Student: The target is a NIPSNAP family protein from Serratia: MTQVVEILQYRLKAGSGERFHTIMQEHSVPLHNQAGLVVLEYGLSLHASDAYYLMRLFDGVDEMEQVLHHFYHSSAWRAGPRAEIVALIEESHRVVLPYKNGTLPLVD

The starting design is a 67-residue minibinder: GLSERDREFYVRRVAKRLDETPEELERIVRATAEADGVPASQAFERFRSAEEFRAFLAKLARKIEQQ

Predicted complex (target, then binder):
């Protein structure tokens, strides 16, 4: 079983970083935890007030795609924070990396 | 302006393409209006034509597909 970490990078609507972070802390991350998803880290990027990151851990790329599909189609997500999250995200990018020994890959 | 008939038509068409309910898509349209500083009660009235609304929904659908 090869774990992967998904790193999401969001560009947010200007001025919305604090509100988006509140939604993440109070609604999104709790829903992830309740559904059994593993959030490794999340927050405002240090370089800009409207840049945001989210790191999630999965047991492989196929498991990641299946779990995320079910989560994003859940009634708790769709009736909860989804609408405002979509409204505040201007762009979203992702990279999926190997996650070995509880750490991100290191260059040797 | 955007008529109620055209609003309902385009919302249903786009929601079906996204595997969404019309109600969920309208909720996102209202949240987007509020994020733009427009009251949710005016979320559909701000469009000058059905063509403007259709273009708005196309942009919104791309954001939804990324989430």
């Amino acid at each position: 079983m090869t774990q992967v970490v998904e790193i999401l990078q969001y560009r947010l609507k200007a001025g919305s970083g604090e509100r988006f972070h509140t939604i993440m802390q109070e609604h999104s991350v709790p829903l992830h935890n309740q559904a059994g998803l593993v959030v490794l880290e999340y927050g405002l990027s240090l370089h800009a007030s409207d840049a945001y990151y989210l790191m999630r851990l999965f047991d492989g790329v196929d498991e990641m795609e299946q779990v995320l599909h079910h989560f994003y189609h859940s009634s708790a997500w769709r009736a909860g924070p989804r609408a405002e999250i979509v409204a505040l995200i201007e762009e979203s990018h992702r990279v999926v990396l190997p996650y070995k020994n509880g750490t991100l890959p290191l260059v040797d | 302006g955007l008529s109620e008939r055209d609003r309902e038509f385009y919302v249903r068409r786009v929601a079906k393409r996204l595997d969404e309910t019309p109600e969920e898509l309208e909720r996102i349209v209202r949240a987007t209006a509020e994020a733009d500083g427009v009251p949710a009660s005016q979320a559909f009235e701000r469009f000058r034509s059905a063509e403007e609304f259709r273009a708005f929904l196309a942009k919104l659908a791309r954001k939804i597909e990324q989430q």

How does it sit?

Tutor: Every structure and binding effect here is computed by a prediction model, not measured. The binder's second helix lays Arg27, Ile28 and Ala31 against target Ala83, with Ile28 also reaching Val86. Binder Ala35 and Asp36 meet target Lys13, while binder loop residues Asp19 and Glu20 lie by the target's Arg78 and Arg82. Near the binder's C-terminus, Lys63 and Gln67 rest on target Val86.

Student: What does I64V do?

Tutor: Ile64, in the binder's third helix, only grazes target Arg82 and Val86. Predicted binding is about the same, so the start remains the running best. Val64's backbone hydrogen-bonds to Arg82, and binder Gln67 gains contacts with target Trp77 and Ile85, but binder Arg27 loses its bond to target Arg78's backbone. These changes may cancel.

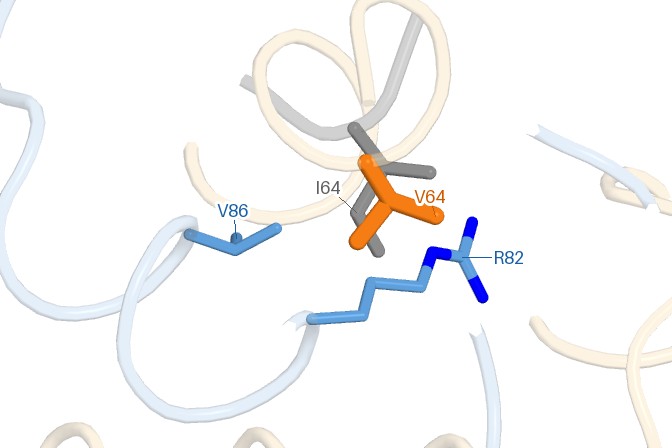
I64V beside target Arg82 and Val86, with the old side chain gray, the new one orange and target residues blue. Dashes in these pictures mark polar contacts in a single prediction; the description keeps to bonds found in a majority of the models.

Student: And E20M?

Tutor: Binder Glu20 forms salt bridges with target Arg78 and Arg82. The swap leaves predicted binding essentially unchanged and is not kept. Methionine hardly reaches the arginines, but new contacts from binder Ile64 and Gln67 may compensate.

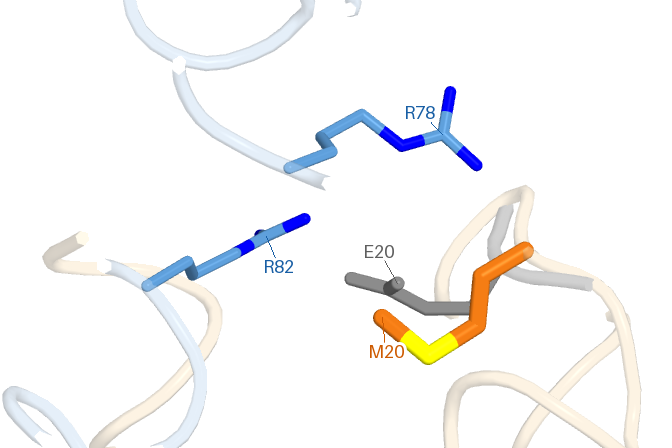
E20M with target Arg78 and Arg82.

Student: What about K63W?

Tutor: Binder Lys63 lies against target Val86 and hydrogen-bonds to the backbones of Val86 and Ile89. With tryptophan, the design is predicted to bind more weakly. It has no reliable placement, but a bulky ring probably cannot replace an amino group that reaches backbone carbonyls at a helix's end.

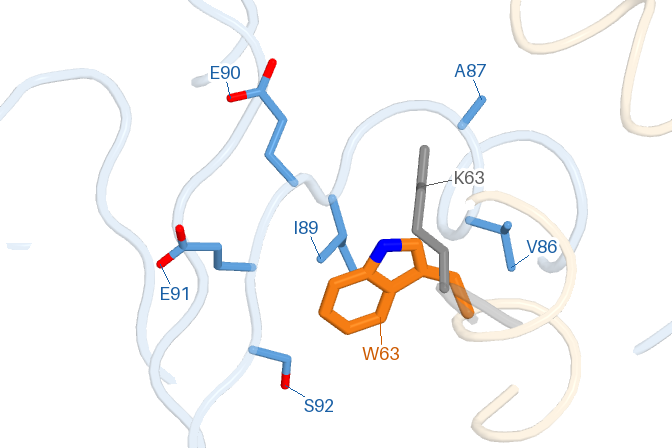
K63W with target Val86, Ile89 and their neighbours.

Student: How does K16E fare?

Tutor: Lys16, in the binder's first helix, has no lasting contact with the target. This design is predicted to bind more tightly and becomes the running best. Glu16 makes no lasting contact either, so contacts don't explain the gain.

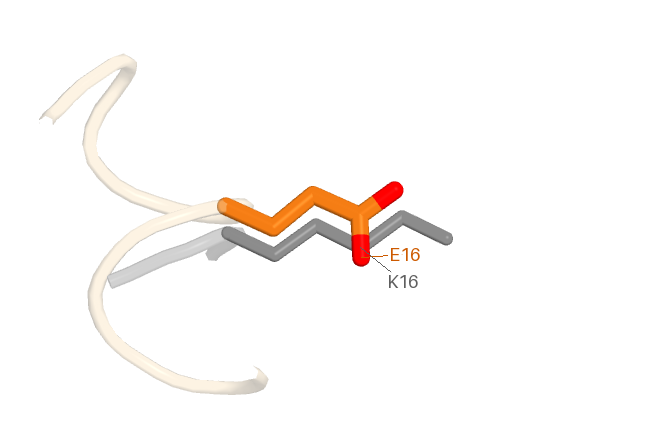
K16E, with no target residue near enough to draw.

Student: What happens with D19L and E20Y together?

Tutor: Binder Asp19 bonds through its backbone to target Arg78, and Glu20 pairs with Arg78 and Arg82. The prediction is that this design binds more weakly. Leu19 only brushes Arg78, while Tyr20 lies against Arg82 and hydrogen-bonds to it. Removing both acids beside the arginines may be the cost, though neither swap is isolated.

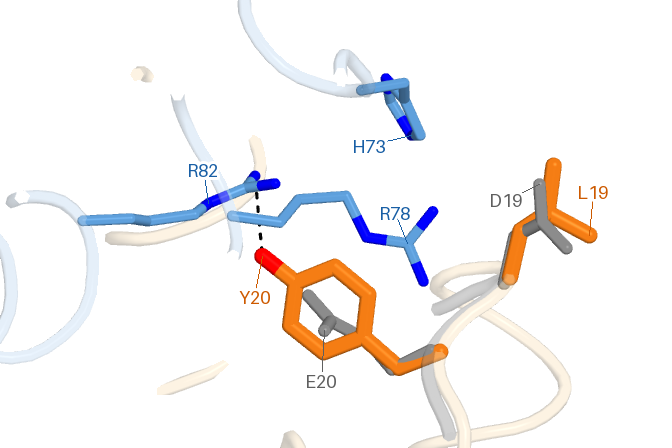
D19L and E20Y with target His73, Arg78 and Arg82.

Student: And E24Q with K63D?

Tutor: In the running best, binder Glu24 forms a salt bridge from the second helix to target Arg78, and Lys63 holds the target backbone. The design is predicted to bind far more weakly, and its position is uncertain. Aspartate cannot donate lysine's hydrogen bonds and glutamine lacks glutamate's charge, so either could contribute.

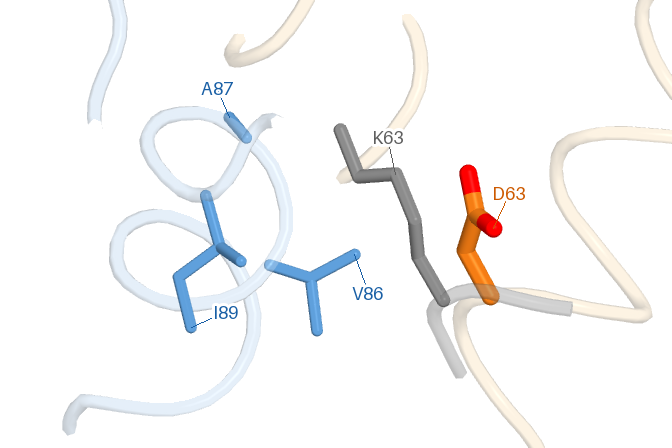
K63D with target Val86, Ala87 and Ile89.

Student: What do K63Y and I64Y do?

Tutor: Binder Lys63 bonds to target Val86 and Ile89, while Ile64 skims Arg82 and Val86. With both tyrosines, the binder is expected to bind far more weakly. No dependable arrangement emerges; adjacent rings may crowd the site while also sacrificing lysine's bonds.

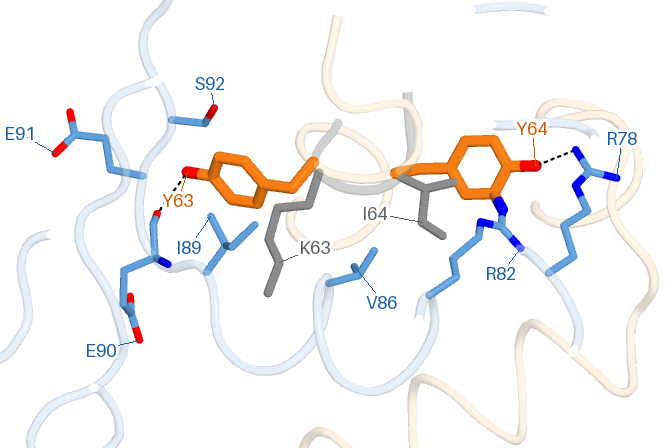
K63Y and I64Y with target residues including Arg82, Val86 and Ile89.

Student: How about D36Y with K63M?

Tutor: Binder Asp36 makes a salt bridge with target Lys13, and Lys63 bonds to the target backbone. This pair is predicted to bind more weakly. Tyr36 leans on Lys13 and hydrogen-bonds to target Glu90, and Met63 nestles against target Val86, Ile89 and Glu91. Binder Glu24's salt bridge also disappears. The added packing apparently cannot repay the lost polar bonds.

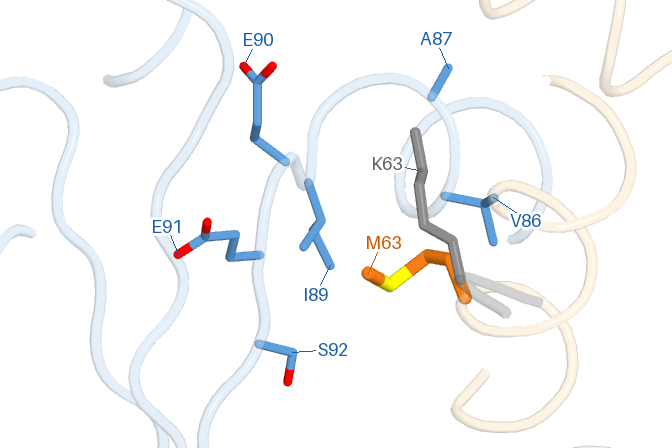
K63M with target residues including Val86, Ile89 and Glu91.

Student: And E20I with S49G?

Tutor: Binder Glu20 pairs with target Arg78 and Arg82; Ser49, in another binder loop, has no stable target contact. The design is predicted to bind more tightly, so both swaps join K16E in the running best. Ile20 scarcely meets the arginines and Gly49 makes no stable contact, but binder Glu24 gains a salt bridge to Arg82, and Ile64 engages target Arg82 and Val86. Glu24 may take over Glu20's role, though neither swap can be credited alone.

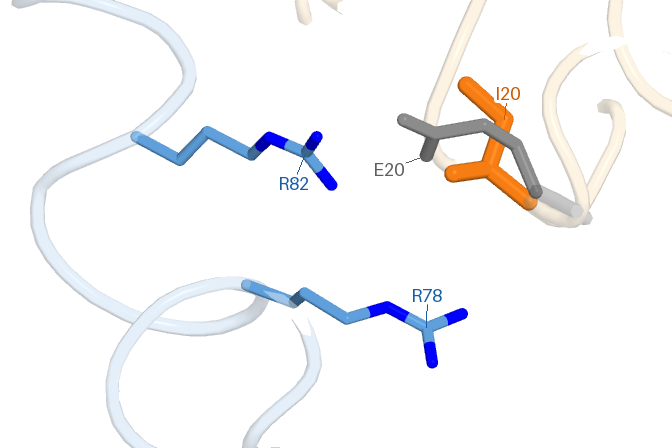
E20I with target Arg78 and Arg82.

Student: What does Q67N change?

Tutor: The binder's terminal Gln67 now bonds through its backbone to target Trp77 and rests on Ile85, Val86 and Ile89. Predicted binding holds about level, and the running best stands. The shorter asparagine loses that packing but adds a backbone bond to target Arg82, perhaps an even trade.

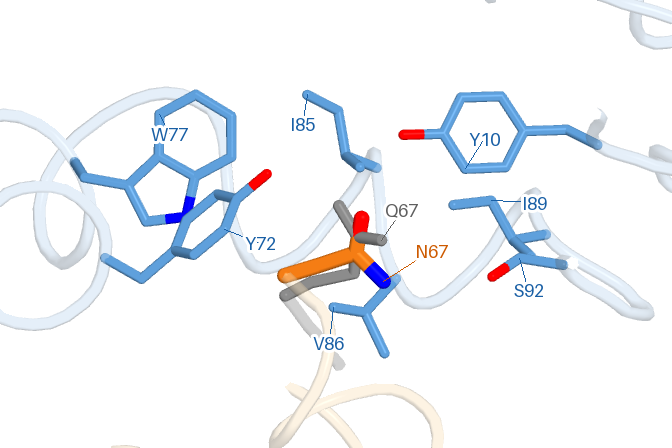
Q67N with target residues including Trp77, Ile85, Val86 and Ile89.

Student: And Q66N?

Tutor: Binder Gln66, in the third helix, lightly touches target Tyr72 and Ser92. There is little difference in predicted binding, so glutamine stays. Asn66 brushes only Tyr72, suggesting that this position contributes little.

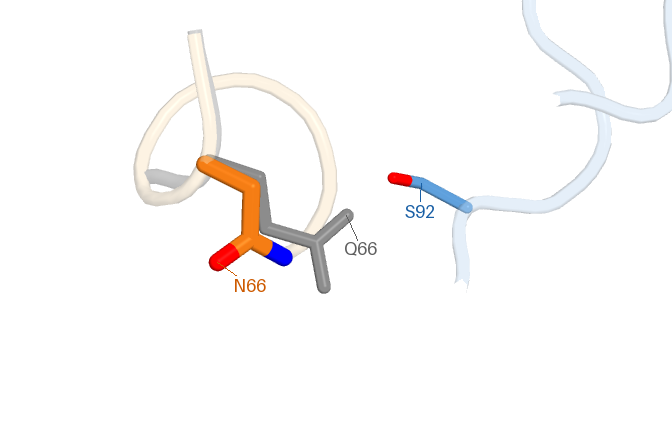
Q66N with target Ser92.

Student: What about K63A?

Tutor: Binder Lys63 still lies on target Val86 and bonds to the Val86 and Ile89 backbones. With alanine, the design is predicted to bind far more weakly. Ala63 hardly reaches Val86, and those bonds vanish. Since alanine adds no bulk, losing lysine's own interactions is the likely cause, consistent with the other swaps here.

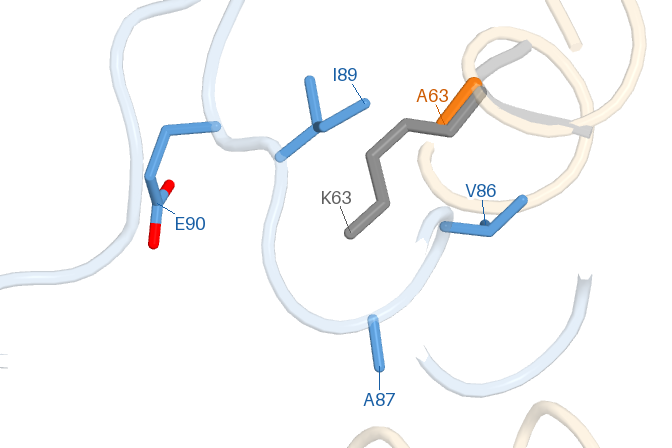
K63A with target Val86, Ala87, Ile89 and Glu90.

Student: How do I28M and Q66Y fare?

Tutor: Binder Ile28 sits on target Ala83 and Val86, while Gln66 grazes Tyr72 and Ser92. Together the swaps give a design predicted to bind more weakly. Met28 trades Val86 for target Arg82, Tyr66 finds no lasting contact, and binder Glu24 loses its bridge to Arg82. Methionine may fit this patch less well, but its effect cannot be separated from tyrosine's.

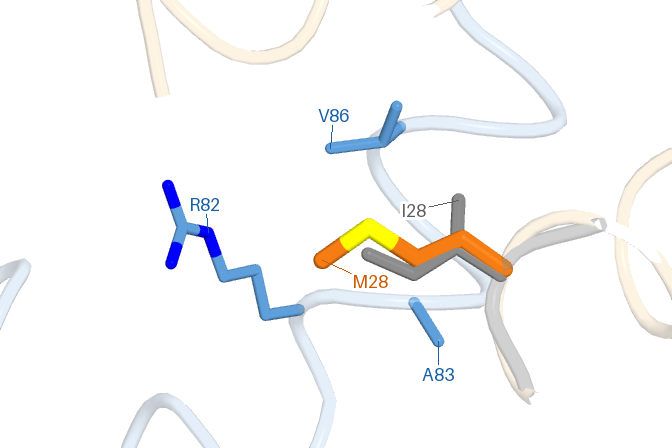
I28M with target Arg82, Ala83 and Val86.

Student: And E4R?

Tutor: Glu4, in the binder's first helix, makes no persistent target contact. The arginine version is predicted to bind more tightly and is carried forward as the running best. Arg4 has no persistent contact either, so the interface offers no direct explanation.

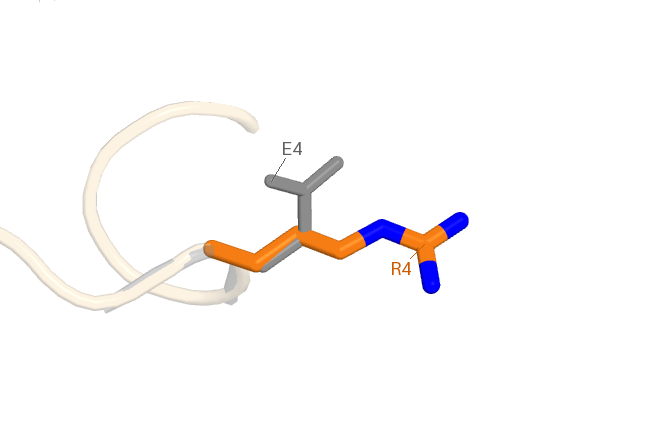
E4R, with no target residue close enough to show.

Student: What does D36T do?

Tutor: Binder Asp36 pairs with target Lys13. This design is predicted to bind far more weakly, with no trustworthy placement. Threonine is uncharged and branched, so it probably forfeits the salt bridge and may suit the helix poorly.

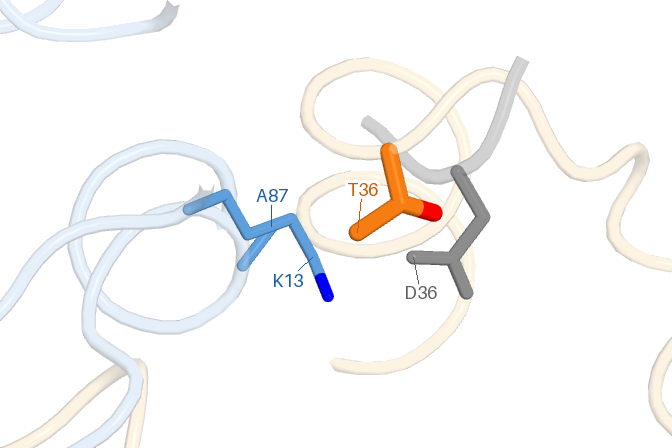
D36T laid onto the earlier design's pose, with target Lys13 and Ala87.

Student: What happens with A31Y?

Tutor: Binder Ala31 rests against target Ala83. Tyrosine there is expected to make the design bind far more weakly. It touches target Ala83 and Glu84, but binder Ala35 loses contact with target Ala87. The large ring plausibly wedges the helices apart.

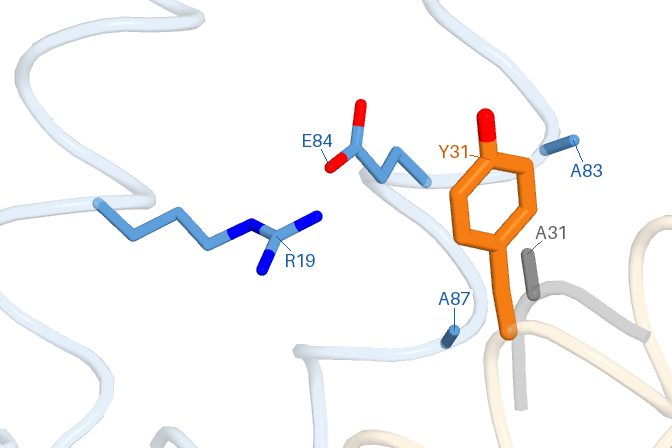
A31Y with target Arg19, Ala83, Glu84 and Ala87.

Student: And I20M with I28T?

Tutor: Binder Ile20 skims target Arg78 and Arg82, and Ile28 covers Ala83 and Val86. The result is predicted to bind more weakly. Both new residues keep those partners, but binder Glu24's bridge to Arg82 is lost. Smaller, polar threonine may cover the hydrophobic patch less well, although Met20 could share responsibility.

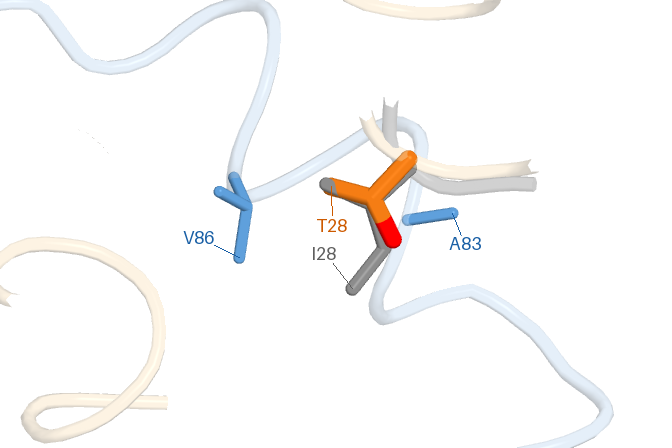
I28T with target Ala83 and Val86.

Student: What about I20F with R27Y?

Tutor: Binder Ile20 grazes target Arg78 and Arg82, and Arg27 now only brushes Arg78 and Ala83. This design is predicted to bind far more weakly. Its placement is too uncertain for contacts to explain why, though the rings might crowd the area around Arg78.

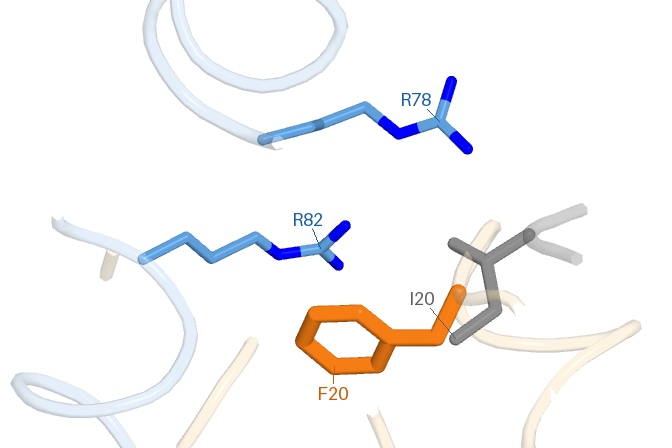
I20F with target Arg78 and Arg82.

Student: Which design is best overall?

Tutor: The one carrying E4R, K16E, E20I and S49G: GLSRRDREFYVRRVAERLDITPEELERIVRATAEADGVPASQAFERFRGAEEFRAFLAKLARKIEQQ

It is predicted to bind far more tightly than the start, with moderate confidence in the modelled interface.

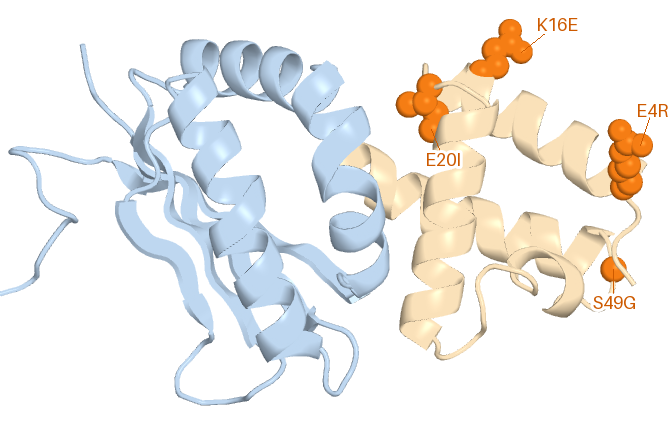
The final complex, with the target pale blue, the binder pale orange and side chains that differ from the start as orange spheres.

Student: So what does this target want from a binder?

Tutor: The predictions favor a close hydrophobic fit flanked by polar anchors. In the middle, binder Ile28 and the small Ala31 and Ala35 cover target Ala83, Val86 and Ala87. Around them, binder Lys63 bonds to the backbones of target Val86 and Ile89, Asp36 pairs with target Lys13, and Glu24 pairs with target Arg78 and Arg82. Binder Ile64 and Gln67 add packing and backbone bonds but tolerate slightly shorter side chains. Arg4, Glu16 and the combination of Ile20 with Gly49 are also favored, despite little or no direct contact.

The predictions argue most clearly against replacing binder Lys63, removing the acid at 36 or putting a large ring at 31. With less certainty, because the swaps come in pairs, they also discourage changing Ile28, neutralizing Glu24 or placing aromatic rings at 20 and 27.